# Mutating an antibody Fv against a bacterial transporter

The target was a bacterial protein annotated as a transporter, and the sequence used may be just one domain of it. The site was a mostly helical surface that mixed nonpolar and charged side chains.

Target sequence: MQQNNRTDDILHGVTLAMILDFLVHEYGFEELSKMIRINCFKSHPSKESSLKFLRKTEWARLQVQGLYVRTKLEKR

Starting Fv: VH: QVQLVQSGAEVKKPGSSVKVSCKASGYDLDIFTMHWVRQAPGQGLEWIGVIVLILKYIAYNQKFKGRATITADKSTSTAYMELSSLRSEDTAVYYCARPSDEFFFFDGALDVWGQGTLVTVSS VL: QIQLTQSPSSLSASVGDRVTITCSASSSSYYLYWYQQKPGKAPKAWIYKDSNLESGVPSRFSGSGSGTDYTLTISSLQPEDFATYYCQQYFGLITTFGGGTKVEIK

Computed backbone of the complex, before any changes:
């Protein structure tokens, strides 16, 4: 039984919208903007504008997914 | 503390392949990001690529795309970089390196480096 | 694409001199990183996120940026500062290194 299966379980069935909802609830946009340097978290942030940007921008999406996994592991 | 231990030096003929391993130890990693960087004798650092294992994502320097293959095995905490169709200009020390906060900010400073693996390509 | 131009490619200076190495980046939107490498050794992370010194780095080192020009400065060069210094910048998960600046002590 290896820990890599737990990481896959964390992301299984989780949409980008669900990830963003969770992170905004956990940290708020102000703290998110300090963790992940993207403009949509700084300038007039909203879940809708952030989701739109993240759907188009792979590197930013990967950063957000990584933060989600870390946050879930830290809460265990 | 995290350590990266690489496989030993190799001597290869042109046209062959080499596979360098990099074993992470010091704590149990569910998630890691691993970069590969090479340095030819007397030359600068050249980035080869990165694996972000938790996201099943790999990116390569375009120069090496098609020749380099980066993989990892979570069960043994080992990353691999394979370079095919070797030429004399591939003679270099190959490093694995990672940020200490690998799964949080994938663009962090590379503050943990393996000891390097010398690959010599000669006939 | 990320392009990093370091200058000078090498320099020779006396103990006590102020040394400045530049790295010209294609973008000011991303953090710049500096590494020190001594012969036969792996690079060491030296300065992160433009200006923050890694643990154990002497306070005579500093980093700064203005526009796309970034500098590493040694306020009073010491013999142990003989090394090659590399800058690095990311574009997403893709990165590159500058060509390096070799610092030699006279």
């Amino acid at each position: 039984m290896q820990q890599n299966n737990r990481t896959d379980d964390i992301l299984h069935g989780v949409t980008l919208a669900m990830i963003l909802d969770f992170l905004v609830h956990e940290y708020g946009f102000e703290e998110l903007s300090k963790m992940i340097r993207i403009n949509c978290f700084k300038s007039h942030p909203s879940k809708e504008s952030s989701l739109k940007f993240l759907r188009k921008t792979e590197w930013a999406r990967l950063q957000v997914q990584g933060l989600y996994v870390r946050t879930k592991l830290e809460k265990r | 503390q995290v350590q990266l231990v690489q496989s030993g030096a190799e001597v290869k003929k042109p046209g062959s392949s080499v596979k360098v391993s990099c074993k992470a130890s010091g704590y149990d990693l569910d998630i890691f990001t691993m970069h590969w960087v090479r340095q030819a004798p007397g030359q600068g650092l050249e980035w080869i690529g990165v694996i972000v294992l938790i996201l099943k994502y790999i990116a390569y320097n375009q120069k090496f795309k098609g020749r380099a293959t980066i993989t990892a095995d979570k069960s043994t905490s080992t990353a691999y970089m394979e370079l095919s169709s070797l030429r004399s200009e591939d003679t270099a020390v190959y490093y694995c390196a990672r940020p200490s906060d690998e799964f949080f900010f994938f663009d962090g400073a590379l503050d943990v480096w393996g000891q390097g693996t010398l690959v010599t390509v000669s006939s | 694409q990320i392009q990093l131009t370091q200058s000078p490619s090498s320099l020779s200076a006396s103990v006590g001199d102020r040394v400045t190495i530049t790295c010209s980046a294609s973008s000011s939107s991303y953090y710049l990183y500096w590494y020190q490498q001594k012969p036969g050794k792996a690079p060491k992370a030296w300065i992160y996120k433009d200006s923050n010194l890694e643990s154990g780095v002497p306070s005579r080192f500093s980093g700064s940026g203005s526009g796309t020009d970034y500098t590493l400065t040694i306020s009073s060069l010491q013999p142990e500062d003989f090394a090659t210094y590399y800058c690095q910048q990311y574009f997403g998960l893709i990165t590159t290194f500058g060509g390096g600046t070799k610092v030699e002590i006279k």

Numbering runs sequentially along each chain. Antibody residues are marked VH or VL, and unmarked residues are the target's. Every structure, and every gain, loss or tie, was computed rather than measured.

In the starting model, VH I31 and VH I54 lay against T7 and V69, while VH L55, VH Y57, VH F106 and VL L93 gathered around L62. VH F103 and VH F104 met R70, and VL Y31 rested on R37. Each design was made from, and compared with, the best so far, called the incumbent.

## Design 1: VH F105W

The predicted effect of VH F105W on binding was neutral. In CDR-H3, the phenylalanine had only grazed Q63, whereas tryptophan settled against G66. The pose shifted, however, and VH I31 lost V69 while VH F104 lost L67. The larger ring may have traded one patch of packing for others. The starting Fv remained the incumbent.

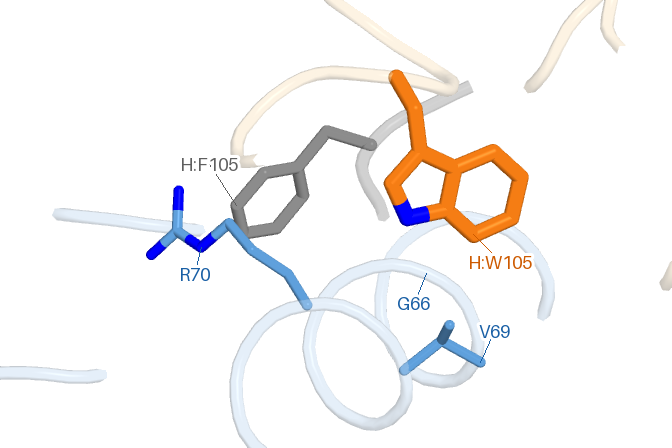
VH F105W near G66, V69 and R70, with the old binder laid onto the new pose, the old side chain gray, the new one orange and target residues blue. Throughout, dashed lines are the polar contacts of just the one model drawn; the text goes by what most predictions agree on, which may be fewer bonds.

## Design 2: VH I54Y

On this prediction, VH I54Y would strengthen binding. Both side chains at this CDR-H2 position lay against T7 and V69. Elsewhere, VH I31 lost V69 and VH F106 lost L62, so the contacts alone did not explain the gain. A broad ring may simply have covered the patch better than a branched chain. This design became the incumbent.

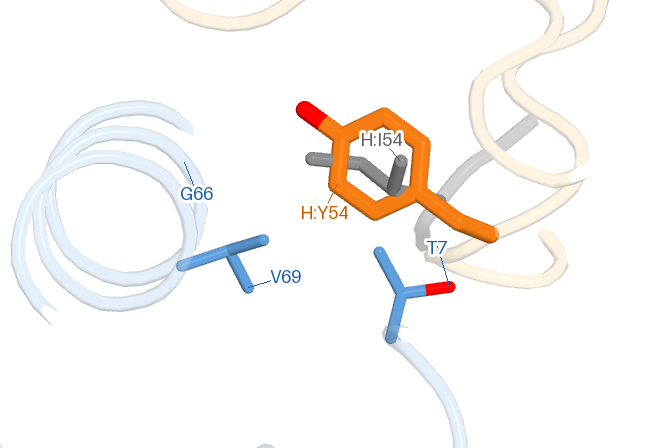
VH I54Y beside target T7, G66 and V69.

## Design 3: VH L55F

Predicted binding strength for VH L55F seemed level with the incumbent's. Leucine in CDR-H2 had touched L62 and Q65, and phenylalanine added L11 and G66. Neighboring VH Y54 also reached L11 and formed a hydrogen bond to the T7 backbone. The wider footprint brought no clear benefit, and the mutation was not kept.

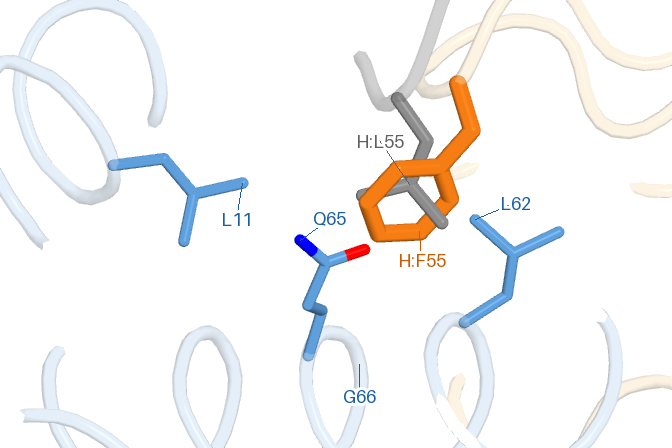
VH L55F among target L11, L62, Q65 and G66.

## Design 4: VL F91R

Following VL F91R, the modelled complex was about equally stable. Neither residue at this CDR-L3 position held a lasting contact with the target, which probably explained the tolerance for such different chemistry. A salt bridge appeared elsewhere, between VH D28 and R6, without evident benefit. The incumbent stood.

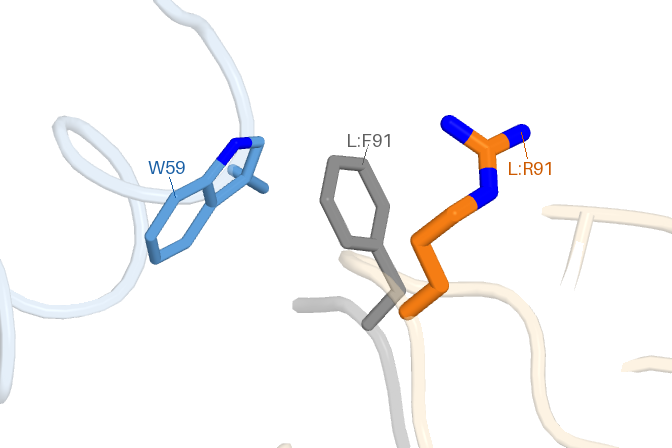
VL F91R shown with target W59.

## Design 5: VH Y54L + VL S28Y

The computed effect of VH Y54L + VL S28Y was unfavorable for binding. Leucine at VH 54 kept T7 but lost V69. In CDR-L1, serine had brushed R37, and tyrosine found no stable partner. New packing of VH F106 on L62 and VL L93 on W59 did not compensate. Losing the VH 54 ring was a plausible cause, given design 2, but the mutations were not separated. Both were dropped.

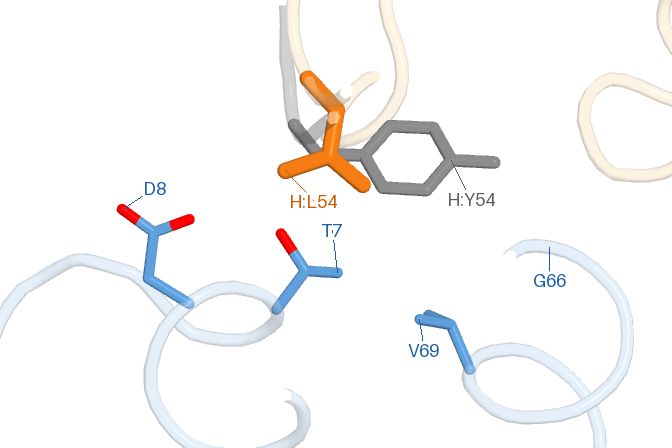
VH Y54L with target T7, D8, G66 and V69.

## Design 6: VH D30I

By this estimate, VH D30I would weaken binding. The CDR-H1 aspartate had made a salt bridge with R6 and a backbone hydrogen bond to T7. Isoleucine exchanged both for packing against L73, and VH Y54 lost T7, although VL L93 gained W59. Nonpolar contact seemed a poor substitute for these polar links, and the aspartate stayed.

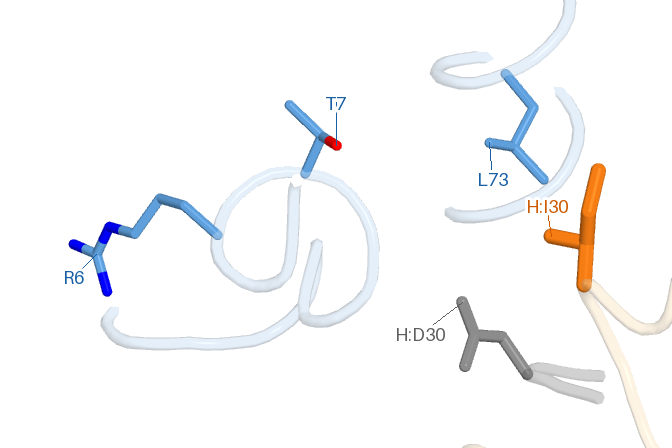
VH D30I near target R6, T7 and L73.

## Design 7: VH F103L + VL G92R

Predicted affinity for VH F103L + VL G92R was higher than for the incumbent. In CDR-H3, phenylalanine had covered V69, R70 and L73, while leucine kept only R70. In CDR-L3, glycine had scarcely reached W59 and Q63, whereas arginine lay against W59 and made a backbone hydrogen bond to Q63. VH Y54 gained G66, VH F106 gained I36 and VL L93 gained W59, while VH F104 lost M35.

Arginine can suit a tryptophan neighbor because its flat, positive tip stacks on aromatic rings, but this comparison could not assign the credit to either mutation. Both were carried forward.

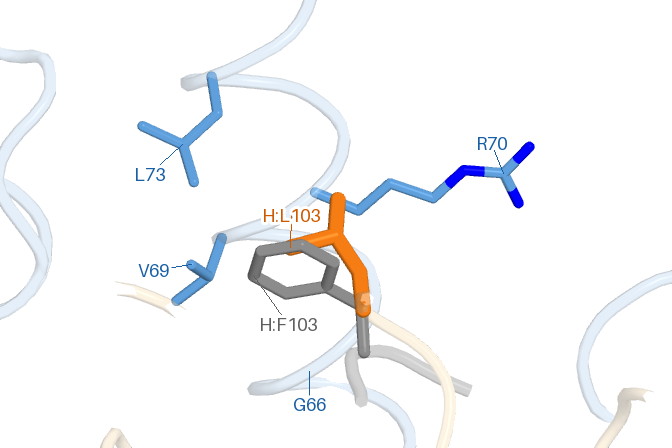
VH F103L beside target G66, V69, R70 and L73.

## Design 8: VH F104A

After VH F104A, the complex was predicted to be far less stable. The CDR-H3 ring had rested on L67 and R70, and alanine made no sustained target contact. The backbone hydrogen bond between VL R92 and Q63 also disappeared. A methyl group was apparently too small to span the gap to this helix. The phenylalanine was retained.

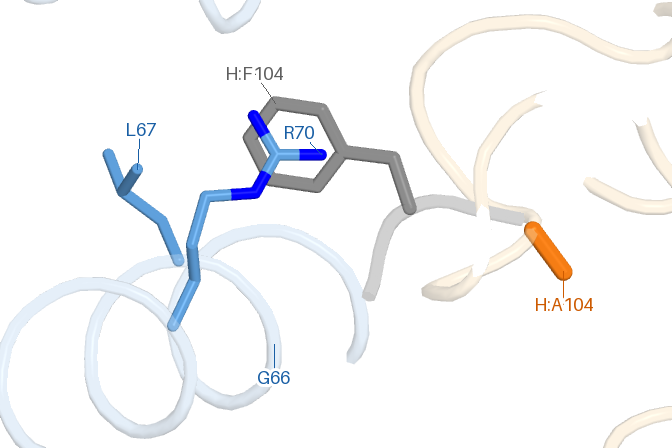
VH F104A with target G66, L67 and R70.

## Design 9: VH D28E

VH D28E had a neutral effect on computed binding. Neither aspartate nor glutamate engaged the target consistently from this CDR-H1 position. Adding a methylene while keeping the negative charge seemed to matter little there, and the incumbent was unchanged.

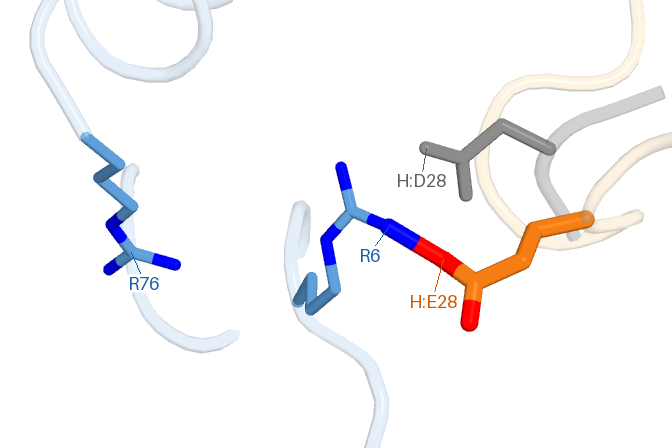
VH D28E shown with target R6 and R76.

## Design 10: VH L55N

On this prediction, VH L55N would make binding much weaker. Leucine had sat against L62 and Q65. The asparagine variant could not be placed reliably on the target, so its contacts could not be read. Asparagine is close to leucine in size, which suggested that its polar amide was the problem beside nonpolar L62. The mutation was discarded.

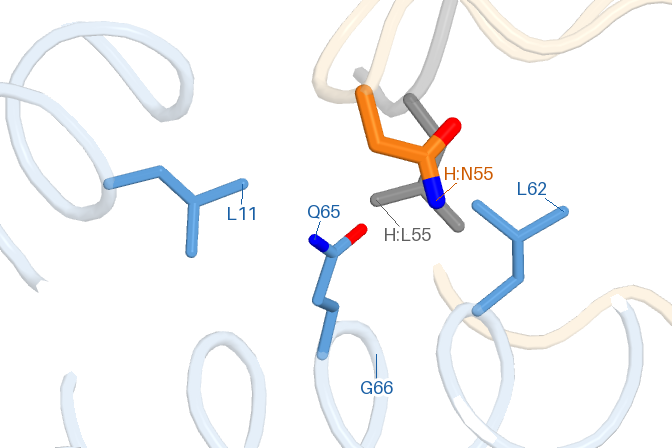
VH L55N with target L11, L62, Q65 and G66.

## Design 11: VH L55F

Modelled binding strength for VH L55F seemed higher than for the incumbent. Phenylalanine again added L11 and G66 to leucine's L62 and Q65, and VH Y54 again bonded to the T7 backbone. VH F105 moved from L62 to G66 and V69, while VH Y54 gave up G66 and VH F106 gave up I36.

The same mutation had been neutral in design 3, before VH F103L + VL G92R. Its value therefore appeared to depend on the surrounding loops, perhaps through the repacking of CDR-H3. This design became the incumbent.

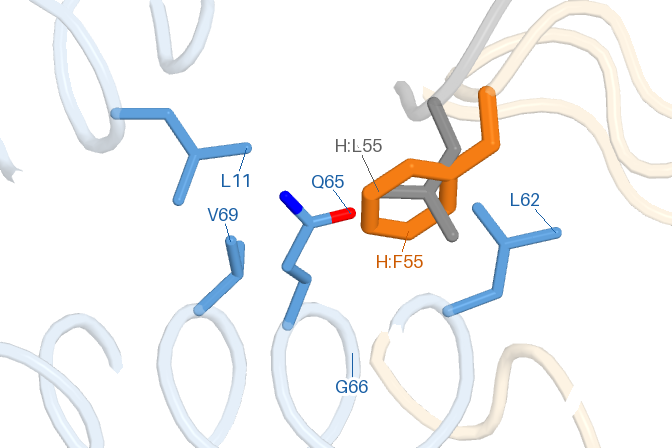
VH L55F among target L11, L62, Q65, G66 and V69.

## Design 12: VL R92L

Following VL R92L, the computed complex was much less stable. Leucine still touched W59, but the backbone hydrogen bond to Q63 was gone. Packing was also lost between VH F105 and V69, VH F106 and L62, and VL Y30 and R37. Nonpolar contact with W59 seemed unable to replace arginine's reach or charge, and arginine was kept.

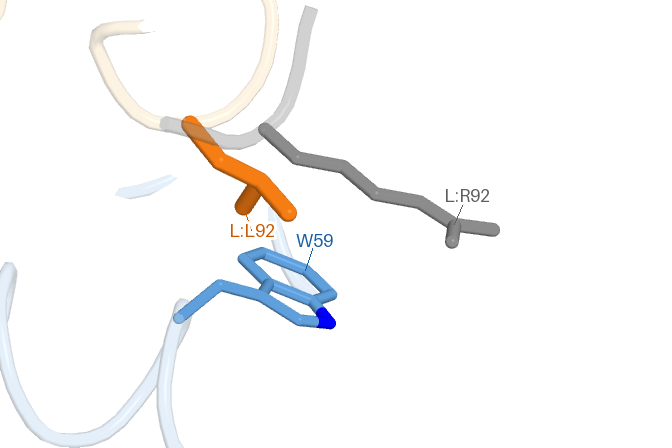
VL R92L beside target W59, with the old binder laid onto the new pose.

## Design 13: VL Y30N

The predicted effect of VL Y30N was favorable for binding. The CDR-L1 tyrosine had lain against R37 and hydrogen-bonded to its backbone, whereas asparagine only skimmed that residue. Adjacent VL Y31 now packed against R37 and bonded to the K34 backbone, so the smaller residue may have let its neighbor sit better. VL R92 lost its backbone bond to Q63, which was evidently dispensable here. The mutation was carried forward.

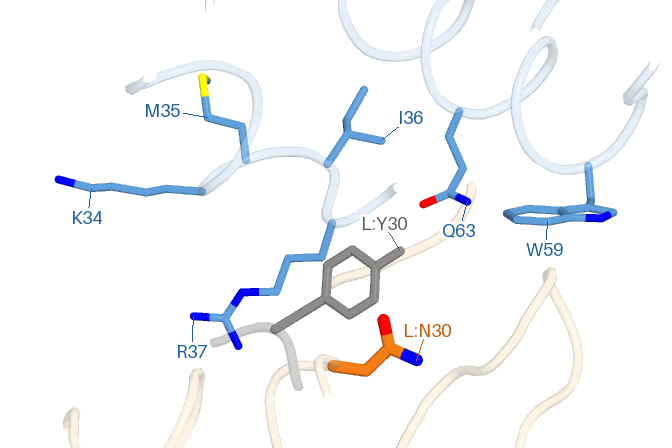
VL Y30N with target K34, M35, I36, R37, W59 and Q63.

## Design 14: VH F105G

According to the model, VH F105G would weaken binding. The ring had covered G66 and V69, and glycine held neither. VH F104 picked up both but lost R70. Because G66 has no side chain, it leaves a flat stretch of helix that a ring can lie on, which fitted the earlier tolerance for tryptophan. Glycine may also have loosened CDR-H3. The incumbent stood.

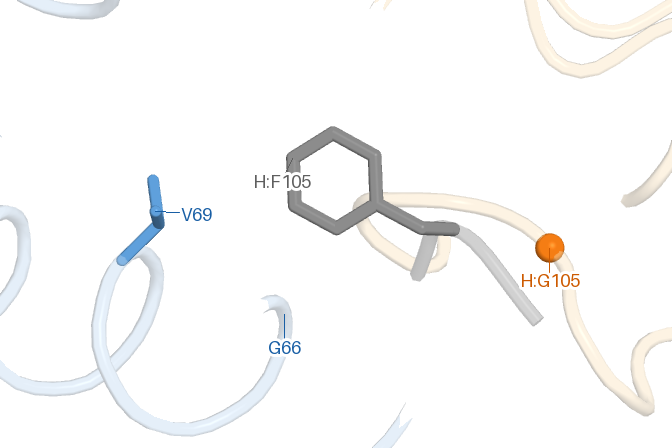
VH F105G near target G66 and V69.

## Design 15: VH L29V

Computed affinity for VH L29V seemed lower than for the incumbent. Leucine in CDR-H1 had made only glancing contact with L73, and valine made none that persisted. So small a change did not explain the decline, though the leucine may have supported the shape of its own loop. The mutation was dropped.

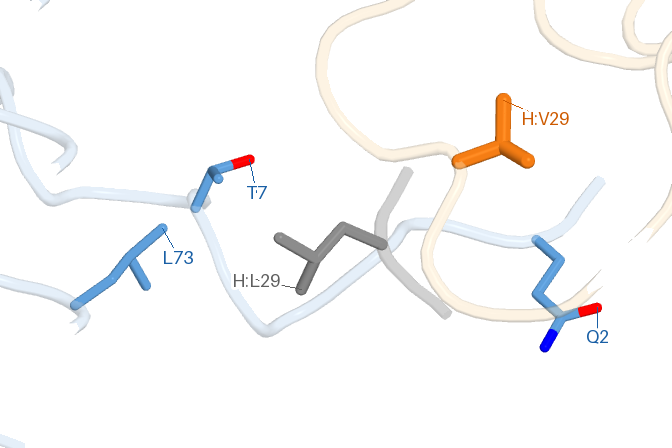
VH L29V with target Q2, T7 and L73.

## Design 16: VL R92N

With VL R92N, the predicted complex was less stable. Asparagine touched W59 as arginine had, so the contacts offered no direct explanation. Both a polar and a nonpolar replacement had now fallen short, consistent with a preference for a long, positive side chain beside the indole ring. Arginine stayed.

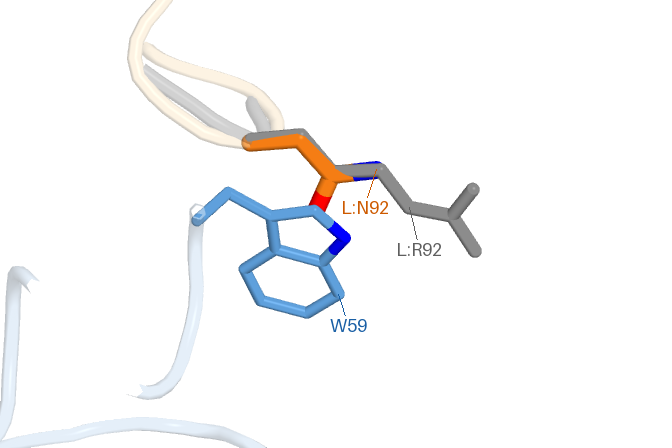
VL R92N beside target W59.

## Design 17: VH F55H

The modelled effect of VH F55H was strongly unfavorable for binding. Histidine kept L62 and Q65 but lost L11 and G66, and the pose shifted. VH F105 came away from G66 and V69, and VH F106 from L62. New contacts of VH Y54 with L11, VH Y57 with E58 and VH F104 with M35 did not make up for this. As with asparagine, polarity seemed costly here, even in an aromatic ring. The incumbent was retained.

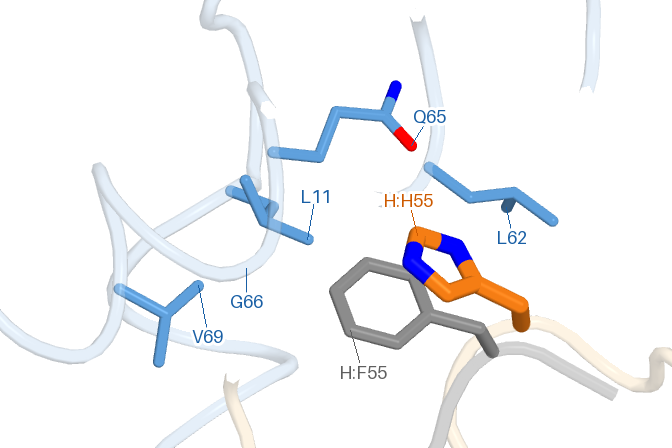
VH F55H among target L11, L62, Q65, G66 and V69.

## The resulting Fv

The best overall was design 13, carrying VH I54Y + VH L55F + VH F103L + VL Y30N + VL G92R. It was predicted to bind far better than the starting Fv, and its interface was modelled with confidence.

Final Fv: VH: QVQLVQSGAEVKKPGSSVKVSCKASGYDLDIFTMHWVRQAPGQGLEWIGVIVLYFKYIAYNQKFKGRATITADKSTSTAYMELSSLRSEDTAVYYCARPSDELFFFDGALDVWGQGTLVTVSS VL: QIQLTQSPSSLSASVGDRVTITCSASSSSNYLYWYQQKPGKAPKAWIYKDSNLESGVPSRFSGSGSGTDYTLTISSLQPEDFATYYCQQYFRLITTFGGGTKVEIK

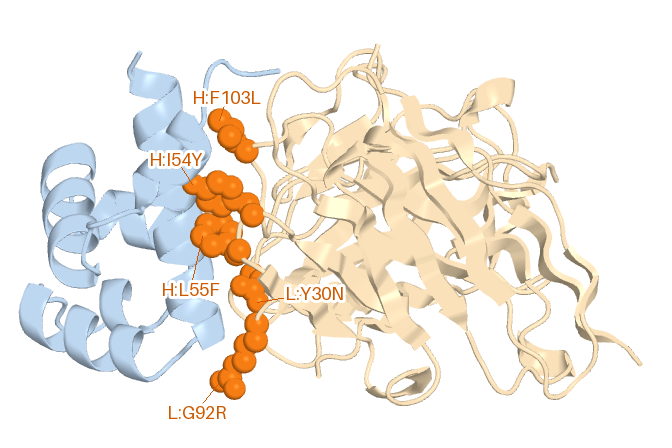
The whole final complex, with the target pale blue, the binder pale orange and side chains that differ from the start as orange spheres.

## What this target wants from a binder

The predictions favored broad nonpolar coverage of the target helix from L62 to L73. VH 55 did best as phenylalanine, spanning L11, L62, Q65 and G66, although its advantage over leucine depended on the background. VH 54 did best as tyrosine, against T7 and V69. CDR-H3 favored rings at VH 104, on R70, and VH 105, on G66 and V69. VH L103 met R70 and L73 but was never tested alone. VH Y57, VH F106 and VL L93 surrounded L62, and VH D101 formed a salt bridge with R70 while lying near the like-charged E74. Those positions were not varied.

On the light chain, the predictions favored arginine at VL 92, against W59, and asparagine over tyrosine at VL 30, with VL Y31 engaging K34 and R37.

The largest predicted penalties came from polar residues at VH 55, alanine at VH 104 and leucine at VL 92. The models also argued against removing the VH 105 side chain, shortening VH L29 or replacing acidic VH D30 with isoleucine. Extra contacts alone were a poor guide to predicted binding, and the preferred side chains appeared to suit both their patch of target and the antibody residues beside them.